# Mutating an antibody Fv against an AraC family regulator

The target is an AraC family two-component transcriptional regulator from Enterocloster clostridioformis.

Target sequence: MLRKSAETAGIHPVYLDIISSNFAMLIENANTMREAQECKSQMISAYCRFVRKNRLDQYSPLVRKAITYIRIYLADQLTLAGIAKGIRVSPSYLSRLFNRETGDSISNYITKARVEKAAGLLSFSGMSIQNIAFYVGFGDLNYFSRCFKKYKRMTPTEYRASSSIGV

Starting heavy (HC) and light (LC) chains, each numbered sequentially: VH: EVQLVESGGGLVQPGGSLRLSCAASGFTFSDYYMHWVRQAPGKGLEWVAYIDPSDDTTDYADSVKGRFTISADTSKNTAYLQMNSLRAEDTAVYYCARDSKDDDGYNIIPFPYWGQGTLVTVSS VL: DIQMTQSPSSLSASVGDRVTITCRASQDIGTELAWYQQKPGKAPKLLIYSDGKLQSGVPSRFSGSGSGTDFTLTISSLQPEDFATYYCQQLVMIPLTFGQGTKVEIK

Backbone model:
Amino acid sequence: MLRKSAETAGIHPVYLDIISSNFAMLIENANTMREAQECKSQMISAYCRFVRKNRLDQYSPLVRKAITYIRIYLADQLTLAGIAKGIRVSPSYLSRLFNRETGDSISNYITKARVEKAAGLLSFSGMSIQNIAFYVGFGDLNYFSRCFKKYKRMTPTEYRASSSIGV
Amino acid sequence: EVQLVESGGGLVQPGGSLRLSCAASGFTFSDYYMHWVRQAPGKGLEWVAYIDPSDDTTDYADSVKGRFTISADTSKNTAYLQMNSLRAEDTAVYYCARDSKDDDGYNIIPFPYWGQGTLVTVSS
Amino acid sequence: DIQMTQSPSSLSASVGDRVTITCRASQDIGTELAWYQQKPGKAPKLLIYSDGKLQSGVPSRFSGSGSGTDFTLTISSLQPEDFATYYCQQLVMIPLTFGQGTKVEIK
């Protein structure tokens, strides 16, 4: 049902499992049936927003594979060469093609994706800011805070205060 | 200035081993891809392997896969090619070459710098 | 693997001649091709890459054209220093295969 909608848009089902994992953490922390139902409703809304925002059907098959790989392995050490090997092309070719089709470097795309995942965890979890930074793949809390402020226009602390759910 | 200096070539018997070195200077080693390309006497160029020194990602030509290992030591700015189970057809001049690395994807110049090569002769 | 086939394998030419070397890829590589010059006992030297971009320090008599599977290196007026072997290389897939080379000899 929701998975069929994502597959029609060219989105790999594994991304939908990432959203479900984030909400499983929230559901495990829910203390009442009402809190659990609110988490479920928010999961459905986040899922629909994710599908609309993350359509891949405008990209070539290779760029779709690259974006899929990035989304699956987001918390791992990601380099251009590692991604290129995972999808069996030269890293120099992938860099040129990715920029041409997306308008963005692979590095920037990864950073933006990590910031977006961190924003979700700030809103929907009680994890510390340091643990969130590590969990989404940043190795340096200060660098995470600068990147987060650059893309979200506020600090992680400010973001959590303005968007907390269930706390 | 950018310099690449290969060493470690020589005469070896079939089945033997050699380790080639590519000492690099004039740039930050982990910022580039390092490749080995070989040329048999009187023949054309053959790509052999590459490494990303920043994360040790490697790949190989099928003709050497399982016998050769490329590696890098970023503290020494040096790439290595460990060649095992050598065969007569591995006889060649071995070049190291630097590939450009640019995440923006529009200023990538392929193989602008090459070493002078080191000769490996595999003979009974 | 992508196979690269150069033509001719060798040619003889005089100073001032227009020289054309072709390279054919076994599958579509877009404009992802490089051309190299190699003189005896020396490492290859990059001449042209991508969609015909000329490497710094390479004379303007060298030009590259083509896309897809068929590519051409042209030397508009051959000079004495241009007698060498020329190689094409595809830049899309590992292994980064070269053509077999074209030797340009003095007539």
């Amino acid at each position: 049902m929701l998975r069929k909608s994502a597959e029609t848009a060219g989105i790999h089902p594994v991304y939908l499992d990432i959203i479900s994992s984030n909400f499983a953490m929230l559901i495990e922390n829910a203390n009442t049936m009402r809190e659990a139902q609110e988490c479920k409703s928010q999961m459905i809304s986040a899922y629909c927003r994710f599908v609309r925002k993350n359509r891949l059907d405008q990209y070539s098959p290779l760029v779709r594979k690259a974006i899929t790989y990035i989304r699956i392995y987001l918390a791992d050490q990601l380099t251009l060469a590692g991604i290129a090997k995972g999808i069996r092309v030269s890293p120099s070719y992938l860099s040129r093609l990715f920029n041409r089709e997306t308008g963005d470097s692979i590095s920037n795309y990864i950073t933006k994706a990590r910031v977006e995942k961190a924003a979700g965890l700030l809103s929907f979890s009680g994890m510390s800011i340091q643990n969130i930074a590590f969990y989404v793949g940043f190795g340096d809390l200060n660098y995470f805070s600068r990147c987060f402020k650059k893309y979200k226009r506020m600090t992680p602390t400010e973001y959590r205060a303005s968007s907390s759910i269930g706390v | 200035e950018v310099q690449l200096v290969e060493s470690g070539g020589g005469l070896v018997q079939p089945g033997g081993s050699l380790r080639l070195s590519c000492a690099a200077s004039g740039f930050t080693f982990s910022d580039y891809y390092m490749h080995w390309v070989r040329q048999a006497p009187g023949k054309g160029l053959e790509w052999v392997a590459y490494i990303d020194p920043s994360d040790d990602t490697t790949d190989y030509a099928d003709s050497v896969k399982g016998r050769f290992t490329i590696s890098a030591d970023t503290s020494k700015n040096t790439a290595y090619l460990q060649m095992n189970s050598l065969r007569a057809e591995d006889t060649a001049v071995y070049y190291c070459a630097r590939d450009s690395k640019d995440d923006d994807g529009y200023n990538i110049i392929p193989f602008p710098y090459w070493g002078q090569g080191t000769l490996v002769t595999v003979s009974s | 693997d992508i196979q690269m086939t150069q033509s001719p394998s060798s040619l003889s030419a005089s100073v001032g001649d227009r020289v054309t070397i072709t390279c054919r890829a076994s599958q579509d590589i877009g404009t992802e091709l490089a051309w190299y010059q190699q003189k005896p006992g020396k490492a290859p030297k990059l001449l042209i890459y991508s969609d015909g971009k000329l490497q710094s320090g390479v004379p303007s008599r060298f030009s590259g054209s083509g896309s897809g599977t068929d590519f051409t290196l042209t030397i508009s007026s051959l000079q004495p220093e241009d007698f060498a072997t020329y190689y094409c290389q595809q830049l899309v897939m590992i292994p980064l295969t070269f053509g077999q080379g074209t030797k340009v000899e003095i007539k």

All structures and binding outcomes here are computed predictions, not measurements.

## 1. HC D102S, HC D103P, LC E32S

The computed result for this mutant is much weaker binding. In the starting CDR-H3, the HC D102 backbone hydrogen-bonds to target S95, and HC D103 to target S107. In CDR-L1, LC E32 lies against target Y93 and forms a salt bridge with target R96. The mutant cannot be placed reliably, so losing that charge pair is only one suspect.

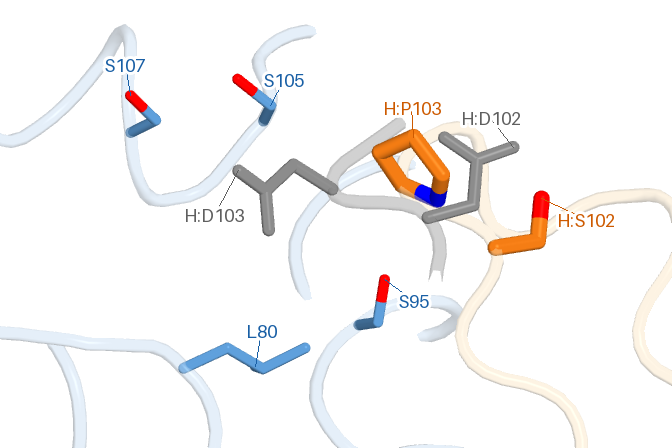
HC D103P and D102S near target L80, S95, S105 and S107, with old side chains gray, new ones orange and target residues blue. Only one of the repeated predictions is pictured each time, with dashes for its possible hydrogen bonds; only those that persist from model to model count as bonds in the text.

## 2. HC S100T, HC D103N, LC L96T

These mutations seem strongly unfavorable to predicted binding. HC S100 (CDR-H3) and LC L96 (CDR-L3) originally just graze target S92 and S90, respectively. HC D103N removes the charge from the partner of target S107, but without a dependable structure the cause stays open.

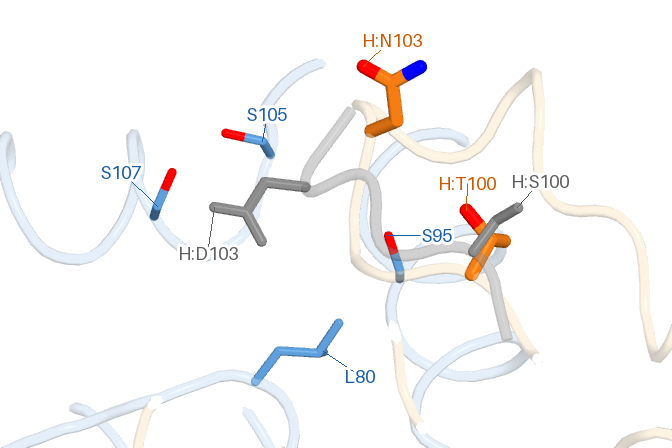
HC D103N and S100T with target L80, S95, S105 and S107.

## 3. HC D102E

Predicted affinity after this mutation is essentially unchanged. The longer acid gives up the backbone hydrogen bond to target S95, rests against target S105 and I106, and hydrogen-bonds to target I106 and S107. The trade apparently evens out, and the starting design stays.

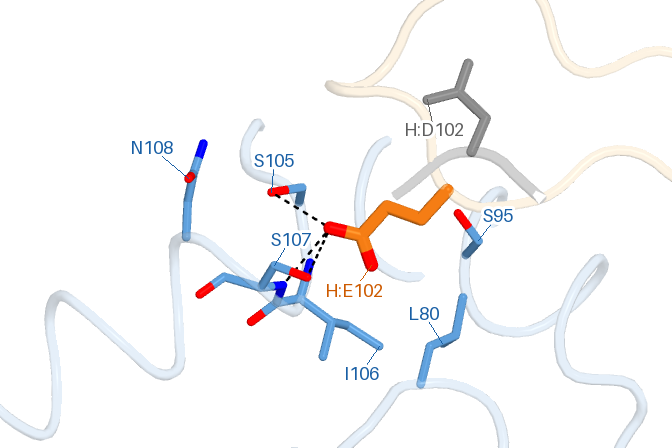
HC D102E with target S95, S105, I106 and S107.

## 4. HC D104E, HC G105V, LC V92I

The modelled effect on binding is about neutral, so none is kept. In CDR-L3, LC I92 preserves valine's packing against target Y93 and its backbone hydrogen bond with target S90, as suits a similar branched side chain. Both mutated CDR-H3 positions remain peripheral, although HC D102 gains a hydrogen bond to target S107.

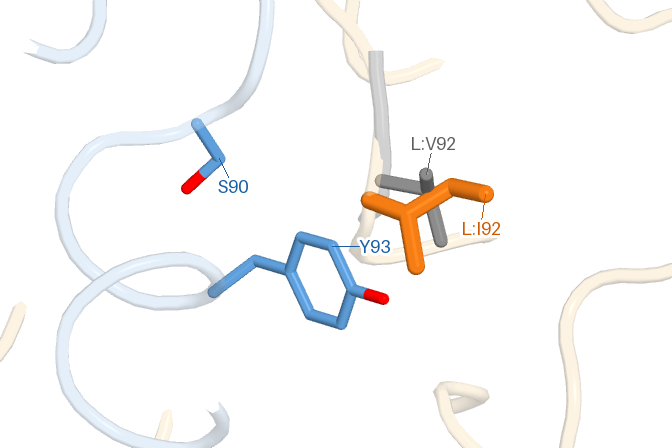
LC V92I with target S90 and Y93.

## 5. HC Y50F, HC D59E, LC L91A

Predicted binding drops sharply. In the running best's CDR-H2, HC Y50 sits against target P91 and HC D59 brushes target K85. LC L91 (CDR-L3) skims target S90, Y93 and R96. Losing the tyrosine hydroxyl or leucine's bulk could matter, as could lengthening the acid, but no trustworthy complex emerges to distinguish them.

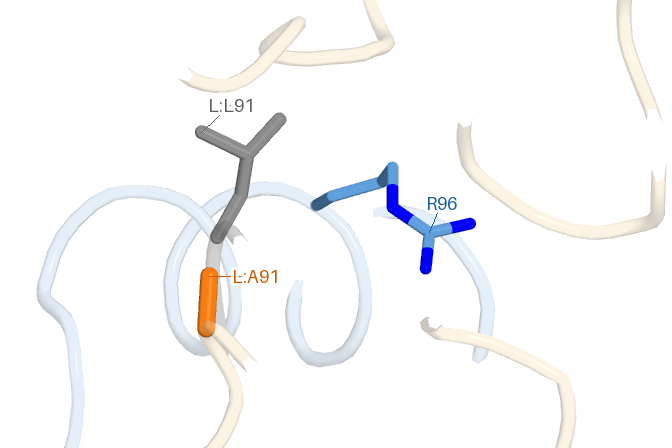
LC L91A with target R96.

## 6. HC G105S

Binding is computed to be about unaltered. Glycine only grazes target R96, and serine makes no lasting contact, suggesting this CDR-H3 position contributes little. Glycine stays.

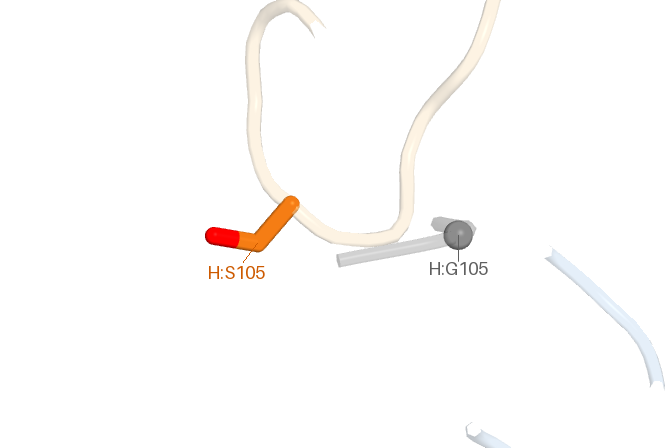
HC G105S, with the old binder overlaid on the new pose and no target residue close enough to draw.

## 7. HC D103R, LC V92P, LC I94L

In the running best, this set looks highly unfavorable to predicted binding. Arginine reverses the charge beside target S107, and leucine reshapes the CDR-L3 side chain resting on target S90. Proline may distort the LC V92 backbone, which also bonds to target S90. These remain guesses, since the mutant's placement is uncertain.

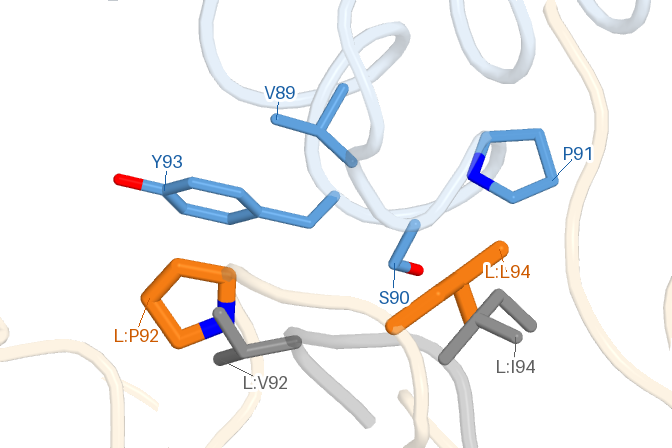
LC V92P and I94L with target V89, S90, P91 and Y93.

## 8. HC D99M, HC G105Q, LC I94Y

Expected affinity is greatly reduced. Methionine is a poor substitute for HC D99 (CDR-H3) in its hydrogen bond to target S92, and tyrosine may crowd the spot where LC I94 meets target S90. There is no reliable bound model to check either idea.

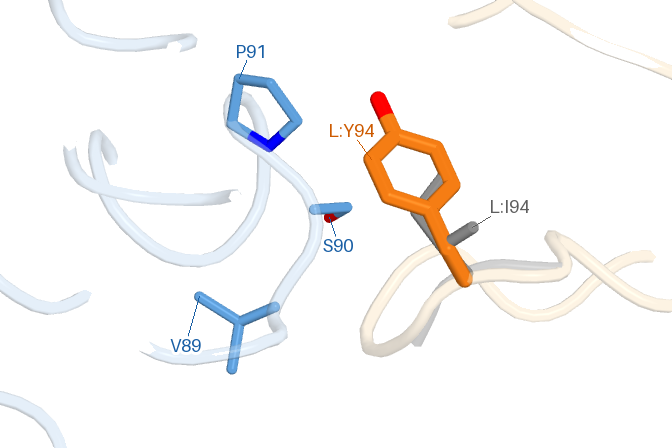
LC I94Y with target V89, S90 and P91.

## 9. HC N107R, HC I109D, LC L91M

The predicted effect on binding is positive, and this mutant becomes the running best. Two previously idle CDR-H3 positions engage: HC R107 makes a backbone hydrogen bond to target R96, and HC D109 bonds to target S90, whose hydroxyl suits a carboxylate. LC M91 touches the target only lightly.

The binder also shifts. HC D59 now packs against target K85 and HC Y106 against target R96, while hydrogen bonds from HC D55 to target T79 and HC D99 to target S92 disappear. No single mutation can take the credit.

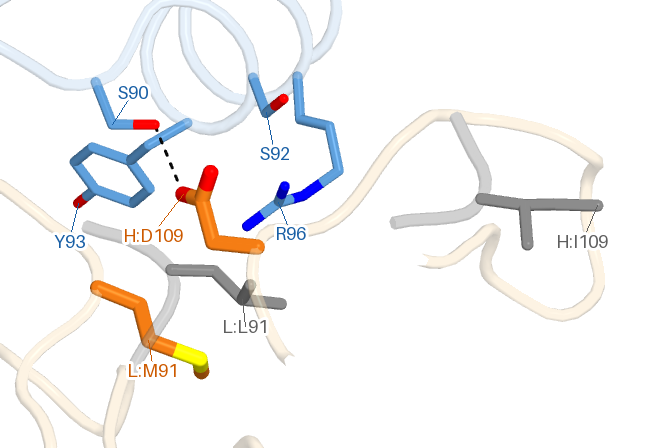
LC L91M and HC I109D with target S90, S92, Y93 and R96.

## 10. HC D109M, LC M91S, LC M93W

Modelled binding falls. HC M109 packs against target S90 and P91 but forfeits the hydrogen bond. In CDR-L3, LC W93 exchanges target R88 for target L62 and V89, while LC S91 stays marginal. HC Y106 gains a bond to target N99, but HC R107 loses its bond to target R96 and HC D59 leaves target K85. The new contacts apparently fail to repay those lost.

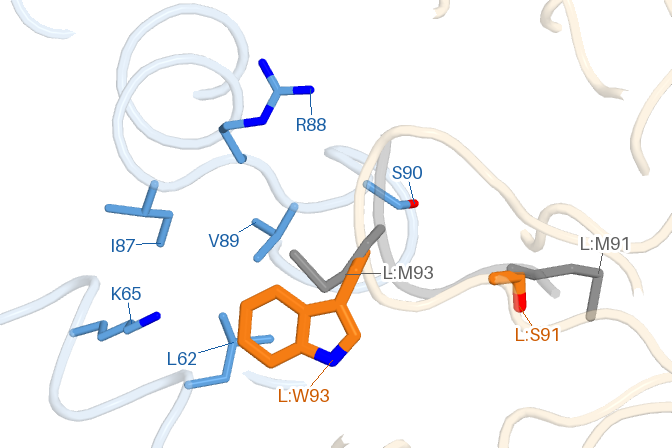
LC M93W and M91S with target L62, R88, V89 and S90.

## 11. HC T58A, HC I108V, LC M93I

The calculation gives weaker binding. HC A58 (CDR-H2) retains the backbone hydrogen bond to target K85, and HC V108 (CDR-H3) still meets target R96. LC I93 loses methionine's packing against target R88, although HC D59 and LC I94 pick up that arginine. Shorter side chains may fit less snugly, but the contacts give no clear explanation.

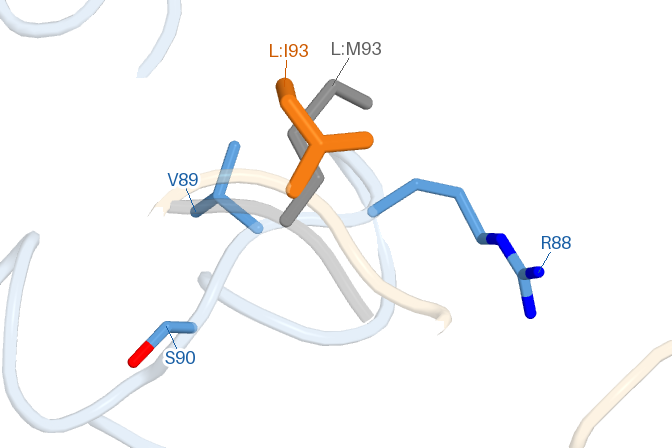
LC M93I with target R88, V89 and S90.

## 12. HC T57S

This mutation appears favorable to predicted binding and is carried forward. Removing a methyl group in CDR-H2 loosens contact with target A81, while HC Y106 gains a hydrogen bond to target N99. Perhaps the smaller residue lets the binder settle better.

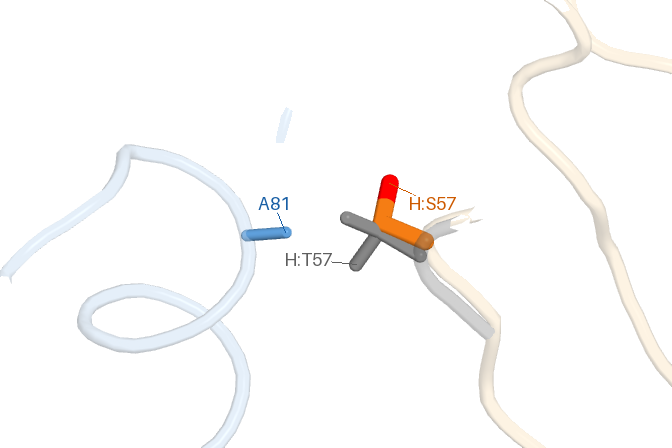
HC T57S with target A81.

## 13. HC Y50L, HC D109E, LC I94M

Computed affinity is much reduced. The mutations remove the aromatic ring on target P91, lengthen the acid bonded to target S90, and replace the branched side chain against target V89 and S90. The mutant has no convincing bound arrangement, plausibly because all three disturb the same short stretch.

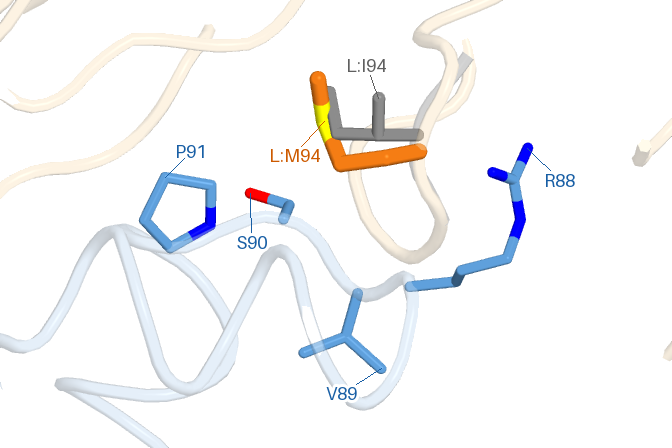
LC I94M with target R88, V89, S90 and P91.

## 14. HC D104S, HC Y106F, HC P110A

The effect of these CDR-H3 mutations on modelled binding is positive, and all join the running best. HC F106 keeps its ring against target R96 and N99 without tyrosine's hydrogen bond. HC positions 104 and 110 lack stable target contacts before and after, yet HC R107 now packs against target S92 and HC D109 bonds to it. Replacing proline may let the loop adjust, though that is not tested alone.

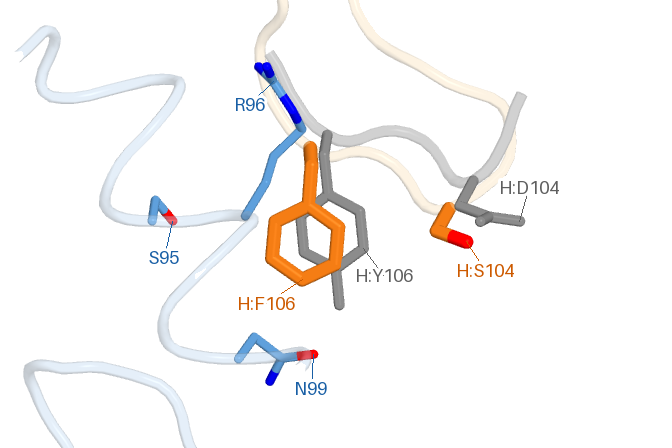
HC Y106F and D104S with target S95, R96 and N99.

## 15. LC E32G

Predicted binding drops steeply. Glycine loses both the salt bridge with target R96 and the packing against target Y93. HC R107 and I108 also let go of target R96, suggesting that the glutamate holds this arginine in place for CDR-H3.

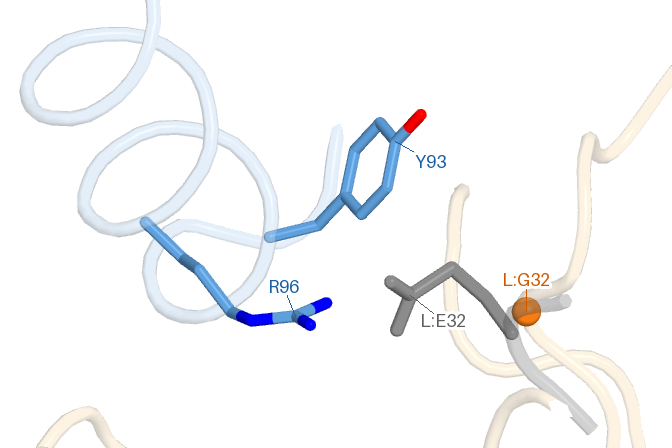
LC E32G with target Y93 and R96.

## 16. HC F106I

Far weaker binding is computed for this mutation. Phenylalanine lies against target R96 and N99, whereas the isoleucine mutant cannot be positioned with confidence. Since tyrosine also packs here, the site probably wants a flat aromatic ring, a good partner for arginine and amide groups.

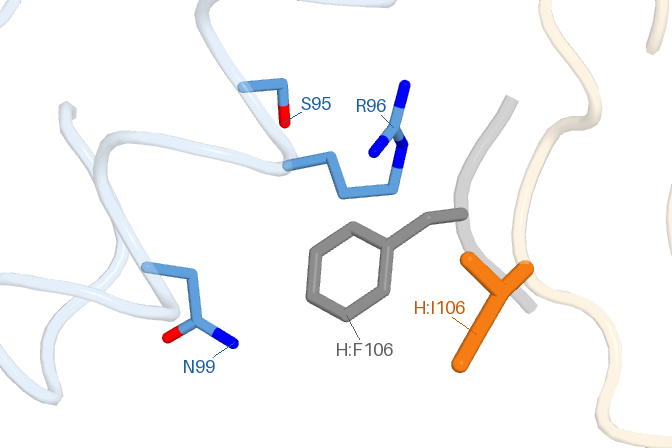
HC F106I with target S95, R96 and N99.

## 17. HC F106Y, HC I108S, LC M91L

This combination seems unfavorable to predicted binding. HC Y106 regains its hydrogen bond to target N99, and LC L91 remains a glancing contact. HC S108 only brushes target R96, where isoleucine packed. That lost packing is a plausible cause, though it is not isolated.

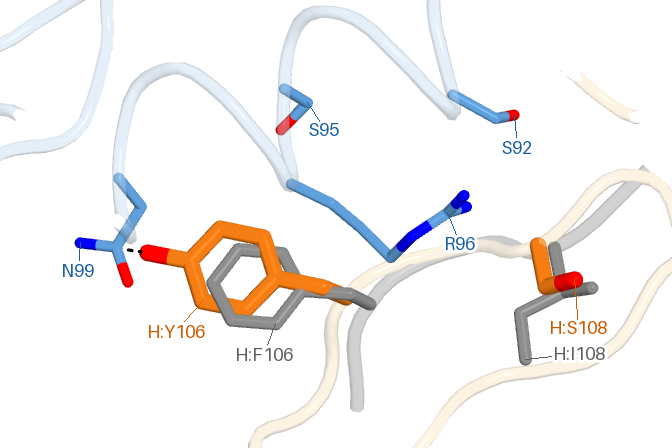
HC F106Y and I108S with target S92, S95, R96 and N99.

## The final design and what the target wants

Mutant 14 is the overall best, carrying HC T57S, D104S, Y106F, N107R, I109D and P110A, plus LC L91M. It is predicted to bind far better than the start, with moderate confidence in its interface.

Final sequences: VH: EVQLVESGGGLVQPGGSLRLSCAASGFTFSDYYMHWVRQAPGKGLEWVAYIDPSDDSTDYADSVKGRFTISADTSKNTAYLQMNSLRAEDTAVYYCARDSKDDSGFRIDAFPYWGQGTLVTVSS VL: DIQMTQSPSSLSASVGDRVTITCRASQDIGTELAWYQQKPGKAPKLLIYSDGKLQSGVPSRFSGSGSGTDFTLTISSLQPEDFATYYCQQMVMIPLTFGQGTKVEIK

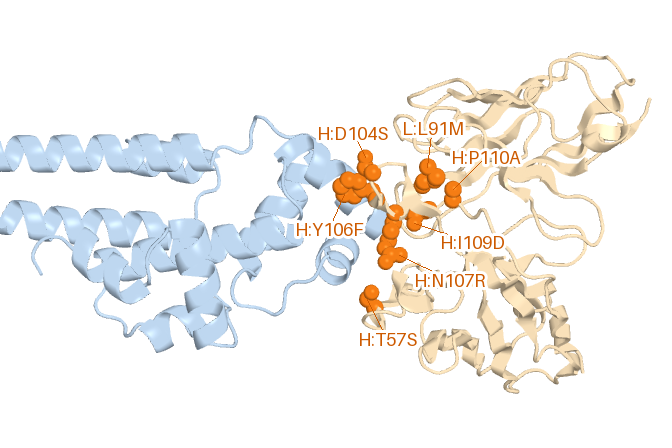
The final complex, with the target pale blue, the binder pale orange and side chains that differ from the start as orange spheres.

The predictions favor surrounding target R96 with an acid at LC 32, an aromatic ring at HC 106, isoleucine at HC 108 and a backbone hydrogen bond from HC R107. Single mutations support the first two most directly.

Around target S90 to Y93, they favor aspartate at HC 109 for the serines, tyrosine at HC 50 against the proline, isoleucine at LC 94, and valine or isoleucine at LC 92 with its backbone bond intact. In CDR-H2, they prefer a small serine at HC 57, with HC T58 and D59 meeting target K85.

They argue against stripping the LC E32 side chain or the HC 106 ring. Every mutant altering HC Y50, HC D103 or LC I94 also fares far worse, though always alongside other mutations. An extra hydrogen bond or more hydrophobic contact does not by itself ensure better predicted binding.